# Tuning a minibinder against an anti-sigma factor antagonist

The target is an anti-sigma factor antagonist from Bacillaceae. Its binding site is mostly helical, with a hydrophobic patch, several charged side chains and an adjoining loop.

Target sequence: MNTKLFDVIHEEQSDRHVIYVKGELDLASAEQFRNIAEPLANDKTKTLVIYLKDLTYIDSTGIGIFVSLLKRRQQLQAPVLIENIPPKIQRLFDLTGVSRFFAAERETTKQKGQKANDERV

Starting minibinder, 68 residues: SRRLAEFERRLGELLERGELTPDNVARLVEGFSEDEKIYAAAYTLQNASPEQQPMAERVVARLRALMQ

In silico complex, binder last:
Amino acid sequence: MNTKLFDVIHEEQSDRHVIYVKGELDLASAEQFRNIAEPLANDKTKTLVIYLKDLTYIDSTGIGIFVSLLKRRQQLQAPVLIENIPPKIQRLFDLTGVSRFFAAERETTKQKGQKANDERV
Amino acid sequence: SRRLAEFERRLGELLERGELTPDNVARLVEGFSEDEKIYAAAYTLQNASPEQQPMAERVVARLRALMQ
Repeated sequence: MNTKLFDVIHEEQSDRHVIYVKGELDLASAEQFRNIAEPLANDKTKTLVIYLKDLTYIDSTGIGIFVSLLKRRQQLQAPVLIENIPPKIQRLFDLTGVSRFFAAERETTKQKGQKANDERV
Repeated sequence: SRRLAEFERRLGELLERGELTPDNVARLVEGFSEDEKIYAAAYTLQNASPEQQPMAERVVARLRALMQ
């Protein structure tokens, strides 16, 4: 199993955990992602910020982990921000319903054009 | 999880038999949580053939309608 195409980089700041997710998040990389991200999602004392700029692919396994992290933040009533979602990933999130968990980010980013024609996977 | 693995097996059978429909998948996901239905939607889109994609999108729309 080749996981060299996947990486998660964590940067801890005084008020937030920032993680950068790069490459392909799928069955092969899922445990690596979970092991890094799950403890950070459990830390309600800091905002969790997830940058997806370099995420090139996510499958159902990766989506499942992602949703579980978002649900955990909701349970803890702790802030989470998802940033720089590539268009193809955003479309998949919209189609599957993952976007419903982005209420805080989506409500504060009323960008026209962002959703102009993003409806297909 | 064991529930999701069974879904994957049953969905694979539907795909192979050309029986991917909103009703058939709705039956497979009875009792699934919202999280599990999102997983099922993603799995369906990513495992349906190019020819099956229009039906997969109809299935996903049904799964989203089942999420409250």

Structures and outcomes here are computed, not measured, so every statement about binding is a prediction from a modeled interface. Each mutant is made from, and compared with, the best design so far, called the parent. Its edits carry forward only where stated.

## 1. D35E and E57W

With D35E and E57W, predicted affinity is far lower. The parent's D35 and E57 form salt bridges with target K71 and R91, respectively. Tryptophan cannot replace that charge pairing, a plausible cost, but the mutant has no reliable pose and neither edit is isolated.

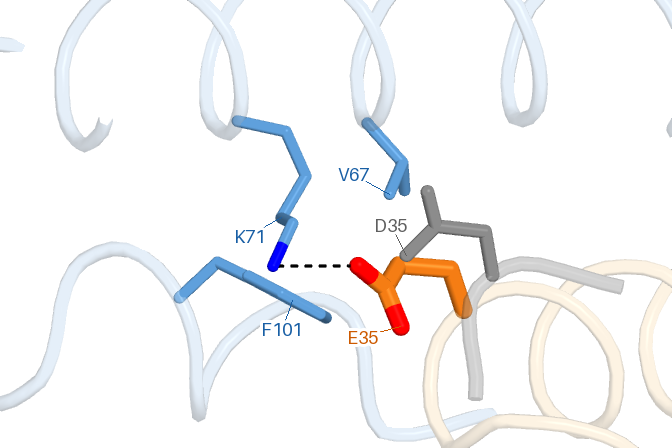
D35E, with the old side chain gray, the new one orange, and target V67, K71 and F101 blue. The close-ups each come from a single predicted structure, whose polar contacts are dashed; the text goes by what most predictions agree on, which may be fewer bonds.

## 2. D35L and Y43N

D35L with Y43N is predicted to weaken binding greatly. Leucine removes the charge facing target K71, while asparagine replaces a ring resting on target S60. Either loss could matter, and the new contacts are uncertain.

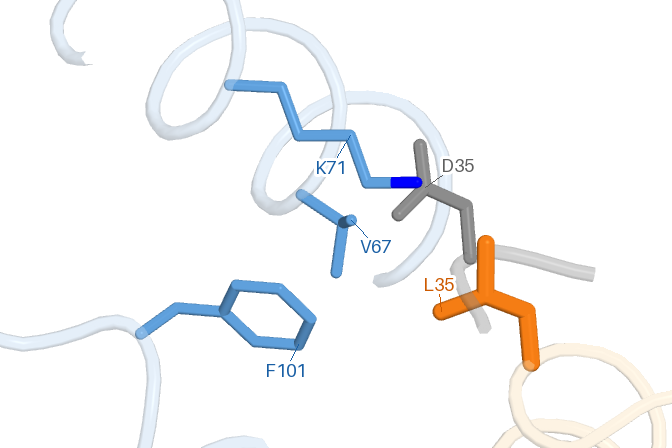
D35L beside target V67, K71 and F101.

## 3. R64H

R64H underperforms badly in silico. Arginine hydrogen-bonds to the backbone of target D94 and lies against T96, whereas histidine only grazes that region, probably for lack of reach. Binder Q46 also loses its hydrogen bond to the backbone of target I58.

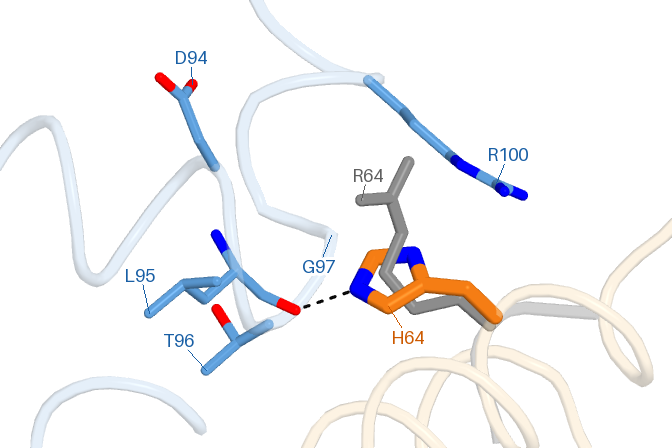
R64H among target D94, L95, T96, G97 and R100.

## 4. I38V and A42S

Together, I38V and A42S are predicted to be very harmful. Binder I38 normally nestles against target V67 and F101, and binder A42 against target S60. The mutant cannot be placed confidently. Smaller valine may leave a gap, or polar serine may suit a tight spot poorly.

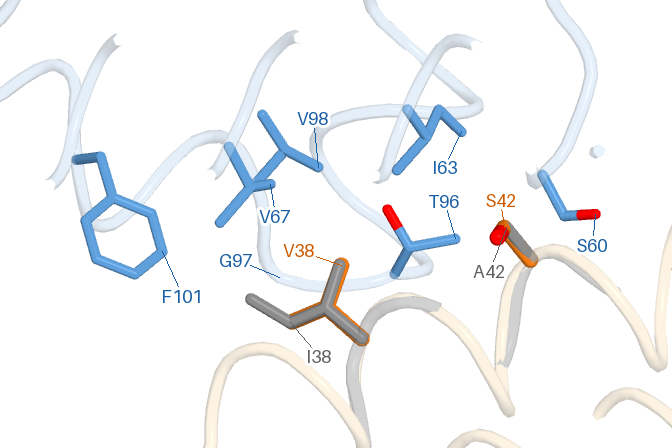
I38V and A42S overlaid on the parent's pose, near target S60, V67 and F101.

## 5. E34Y and R64I

Predicted affinity drops sharply with E34Y and R64I. The edits remove the side chains that form a salt bridge with target R100 and a hydrogen bond to target D94. No dependable pose emerges, suggesting that hydrophobic bulk does not make up for these polar links.

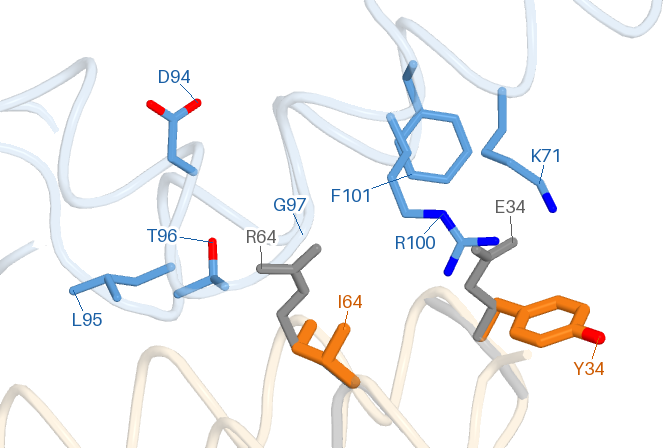
E34Y and R64I overlaid on the parent's pose, near target D94, T96, R100 and F101.

## 6. E34R

E34R alone is predicted to weaken binding severely. Glutamate pairs with target R100 and leans on F101. Arginine's placement is unresolved, but it would bring like charges together, so repulsion is a reasonable explanation.

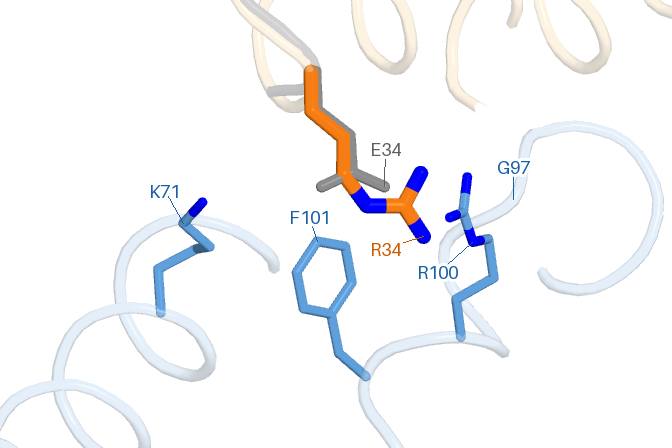
E34R overlaid on the parent's pose, beside target R100 and F101.

## 7. E34K and D35E

The mutant carrying E34K and D35E underperforms by a wide margin in silico. Lysine again reverses the charge facing target R100, while glutamate lengthens the acid facing target K71. The reversal is the likelier culprit given E34R, though no trustworthy pose confirms it.

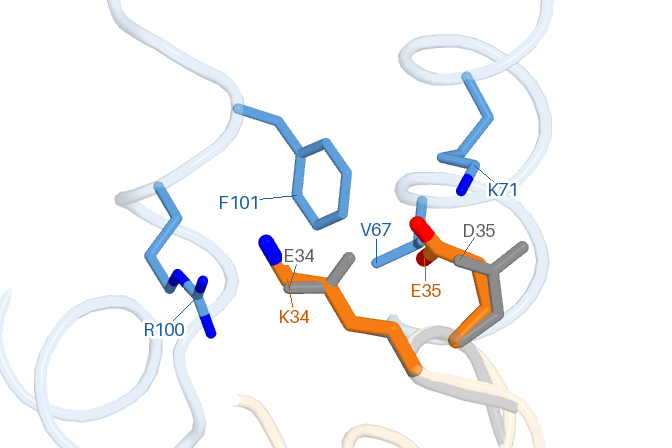
E34K and D35E overlaid on the parent's pose, near target K71 and R100.

## 8. Y39F and L45V

Y39F plus L45V gives much lower predicted affinity. In the parent, Y39 touches target S60, and L45 touches target L95. Losing a hydroxyl and shortening a hydrophobic side chain look like mild changes, yet the complex no longer models confidently, and either could be responsible.

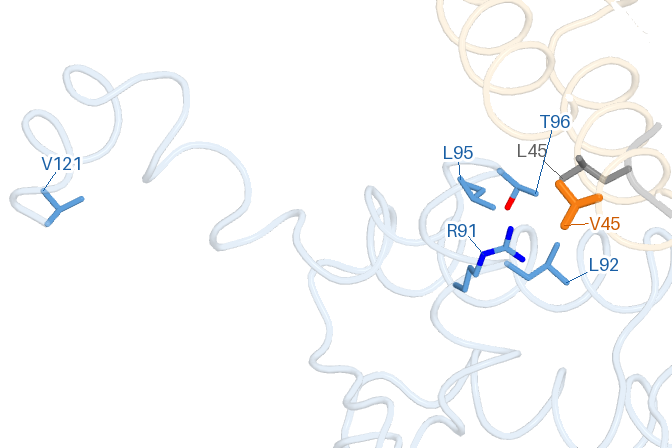
L45V near target R91, L92, L95 and T96.

## 9. A42Q and Q46F

Combining A42Q and Q46F is predicted to be highly harmful. Glutamine may crowd target S60, where alanine fits. Phenylalanine cannot reproduce the hydrogen bonds from binder Q46 to the backbone of target I58 and S60. The mutant's own contacts remain uncertain.

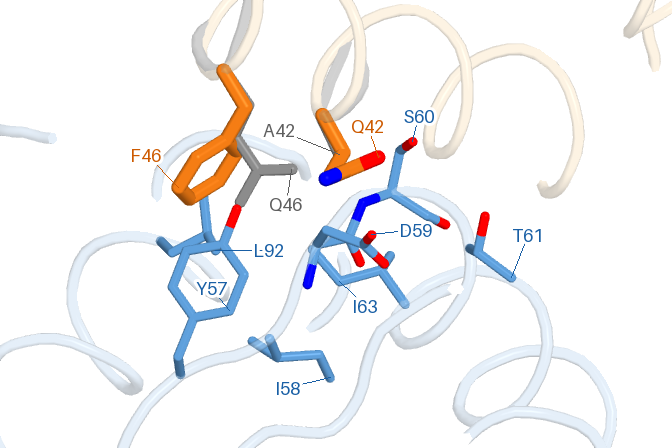
A42Q and Q46F overlaid on the parent's pose, near target I58, D59, S60 and I63.

## 10. Q46R and S49D

Q46R with S49D far outperforms the parent in silico. Arginine keeps the hydrogen bond to the backbone of target I58, gives up the one to S60, and lies against Y57 as well as D59. Its length and positive charge plausibly suit this aromatic, acidic loop.

Binder position 49, itself in a loop, makes no lasting target contact before or after. That points toward R46 without isolating it. Both edits carry forward.

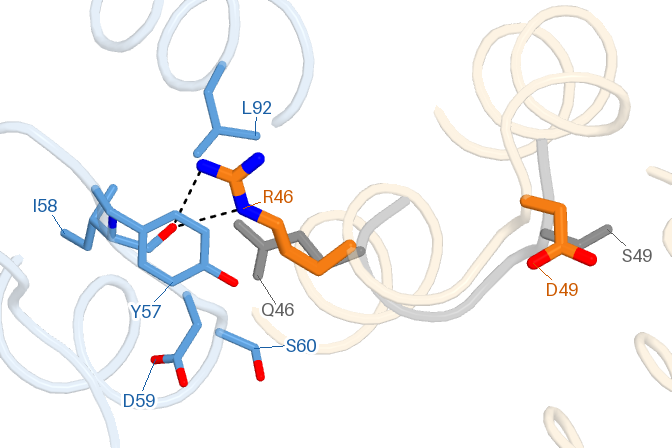
Q46R and S49D with target Y57, I58, D59 and S60.

## 11. D35E and D49S

D35E, together with the reversion D49S, is predicted to strengthen binding. Glutamate retains the salt bridge to target K71 and also reaches V67, while binder position 49 still has no steady partner. The added packing may help, though the reversion could contribute too.

Both edits carry forward. The earlier losses involving D35E may therefore reflect its companion edits or the different parent.

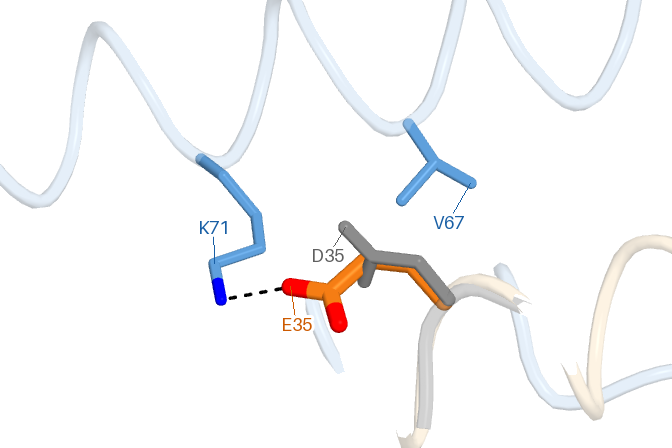
D35E beside target V67 and K71.

## 12. E34L and R46I

Predicted affinity is much lower with E34L and R46I. Leucine still touches target F101 but loses the salt bridge to R100. Isoleucine stays against target D59 but loses Y57 and the hydrogen bond to I58. The remaining packing seems unable to compensate.

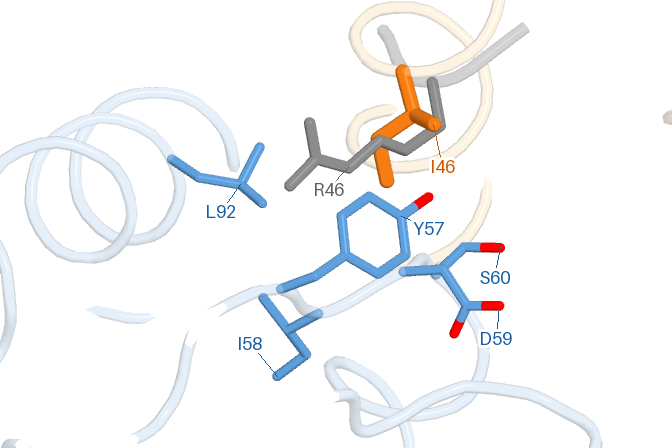
R46I near target Y57, I58 and D59.

## 13. R46Y and M67W

R46Y paired with M67W heavily underperforms in silico. Tyrosine replaces the arginine that engages target Y57, I58 and D59, and tryptophan adds bulk where methionine only brushes target T96 and R100. With no reliable pose, lost contacts and crowding both remain possible causes.

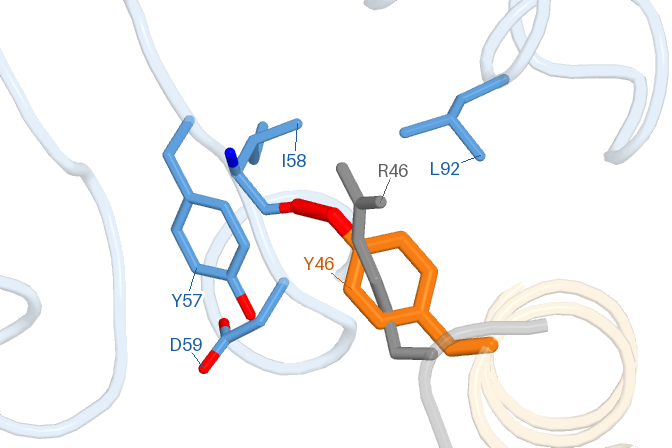
R46Y near target Y57, I58, D59 and L92.

## 14. E57D

E57D is predicted to do substantial harm. The parent's glutamate forms a salt bridge with target R91. Aspartate keeps the charge but is a carbon shorter, so reach may be the problem, although its position cannot be modeled with confidence.

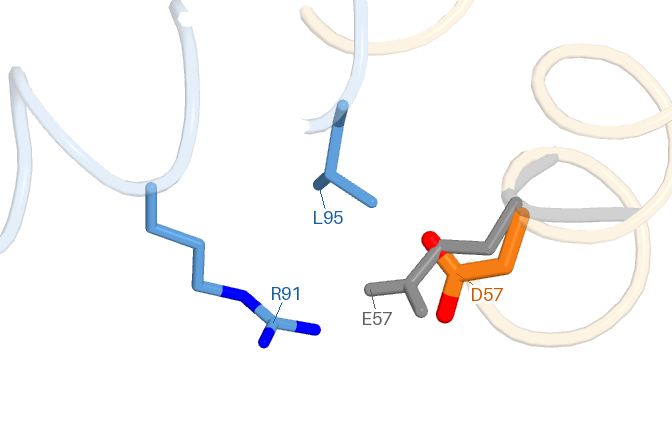
E57D overlaid on the parent's pose, beside target R91 and L95.

## 15. E35Y

E35Y lowers predicted affinity steeply. Glutamate rests against target V67 and pairs with K71. Tyrosine's contacts are unresolved, but a bulky, neutral ring is probably a poor substitute for a flexible acid next to lysine.

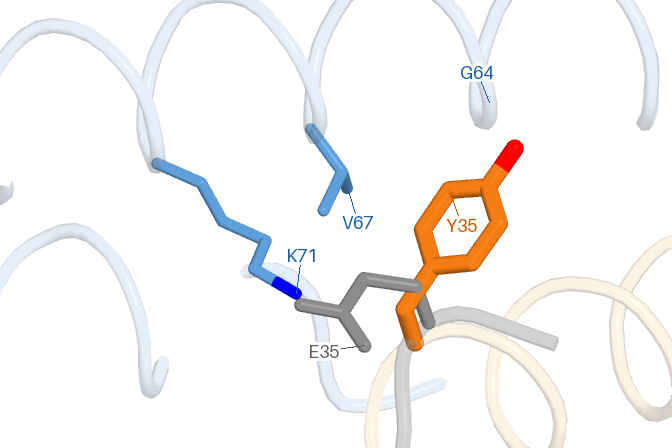
E35Y near target G64, V67 and K71.

## 16. R46K

R46K is predicted to weaken binding greatly. Lysine gains a salt bridge with target D59, yet loses the contact with Y57 and the hydrogen bond to the I58 backbone. Positive charge alone appears insufficient: arginine's flat guanidinium group can also pack broadly and donate hydrogen bonds.

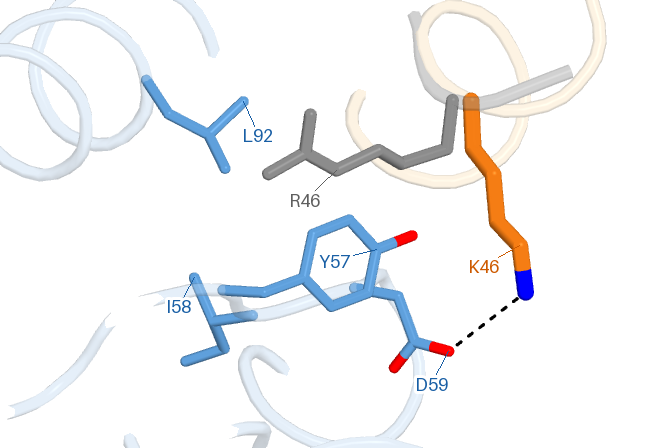
R46K beside target Y57, I58 and D59.

## 17. V60A

V60A outperforms the parent in silico. Valine presses against target L95, whereas alanine hardly reaches it. Elsewhere, binder I38, L45 and E57 gain contacts with target G97, L92 and L95, respectively, while binder R64 loses its hydrogen bond to target D94. The smaller side chain may let the helices settle more snugly. The edit is kept.

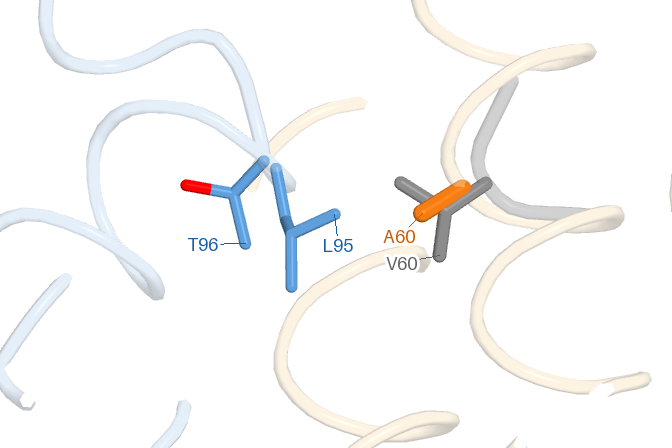
V60A beside target L95 and T96.

## The final design

The best design is mutant 17, which differs from the start by D35E, Q46R and V60A. Its predicted affinity is far higher than the starting design's, and its interface is modeled with confidence.

Final sequence: SRRLAEFERRLGELLERGELTPDNVARLVEGFSEEEKIYAAAYTLRNASPEQQPMAERVAARLRALMQ

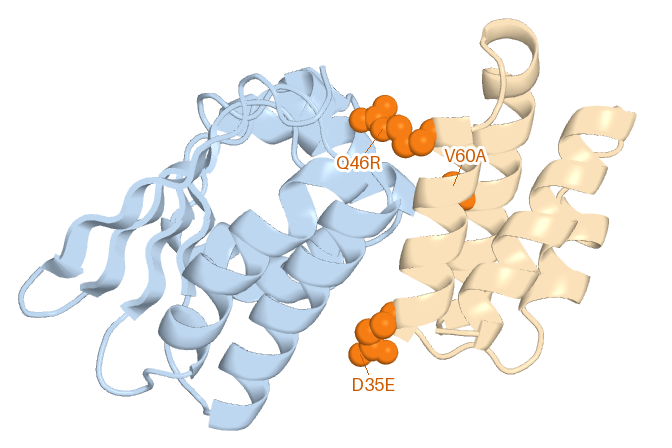
The final complex, with the target pale blue, the binder pale orange, and the D35E, Q46R and V60A side chains as orange spheres.

## What this target wants from a binder

The predictions favor an interface carried by the binder's third and fourth helices. At binder position 46 they prefer arginine, which lies against target Y57 and D59 and hydrogen-bonds to the I58 backbone.

They also favor glutamates facing the target's basic residues. Binder E34 pairs with target R100, and binder E57 with target R91. Binder E35 rests against target V67 and K71, although its salt bridge is absent from the final model. At binder position 64, arginine is preferred to histidine and ends up bonded to the backbone of target L95.

In the middle, binder I38, A41 and L45 cover the target surface around L92, L95, T96 and F101, while binder Y39, A42 and Y43 surround target S60. None of these is edited alone, so keeping them is a cautious default. At binder position 60, alanine is favored over valine.

The predictions argue against reversing the charge at binder position 34, shortening the acid at 57, putting tyrosine at 35, or treating lysine as a stand-in for arginine at 46.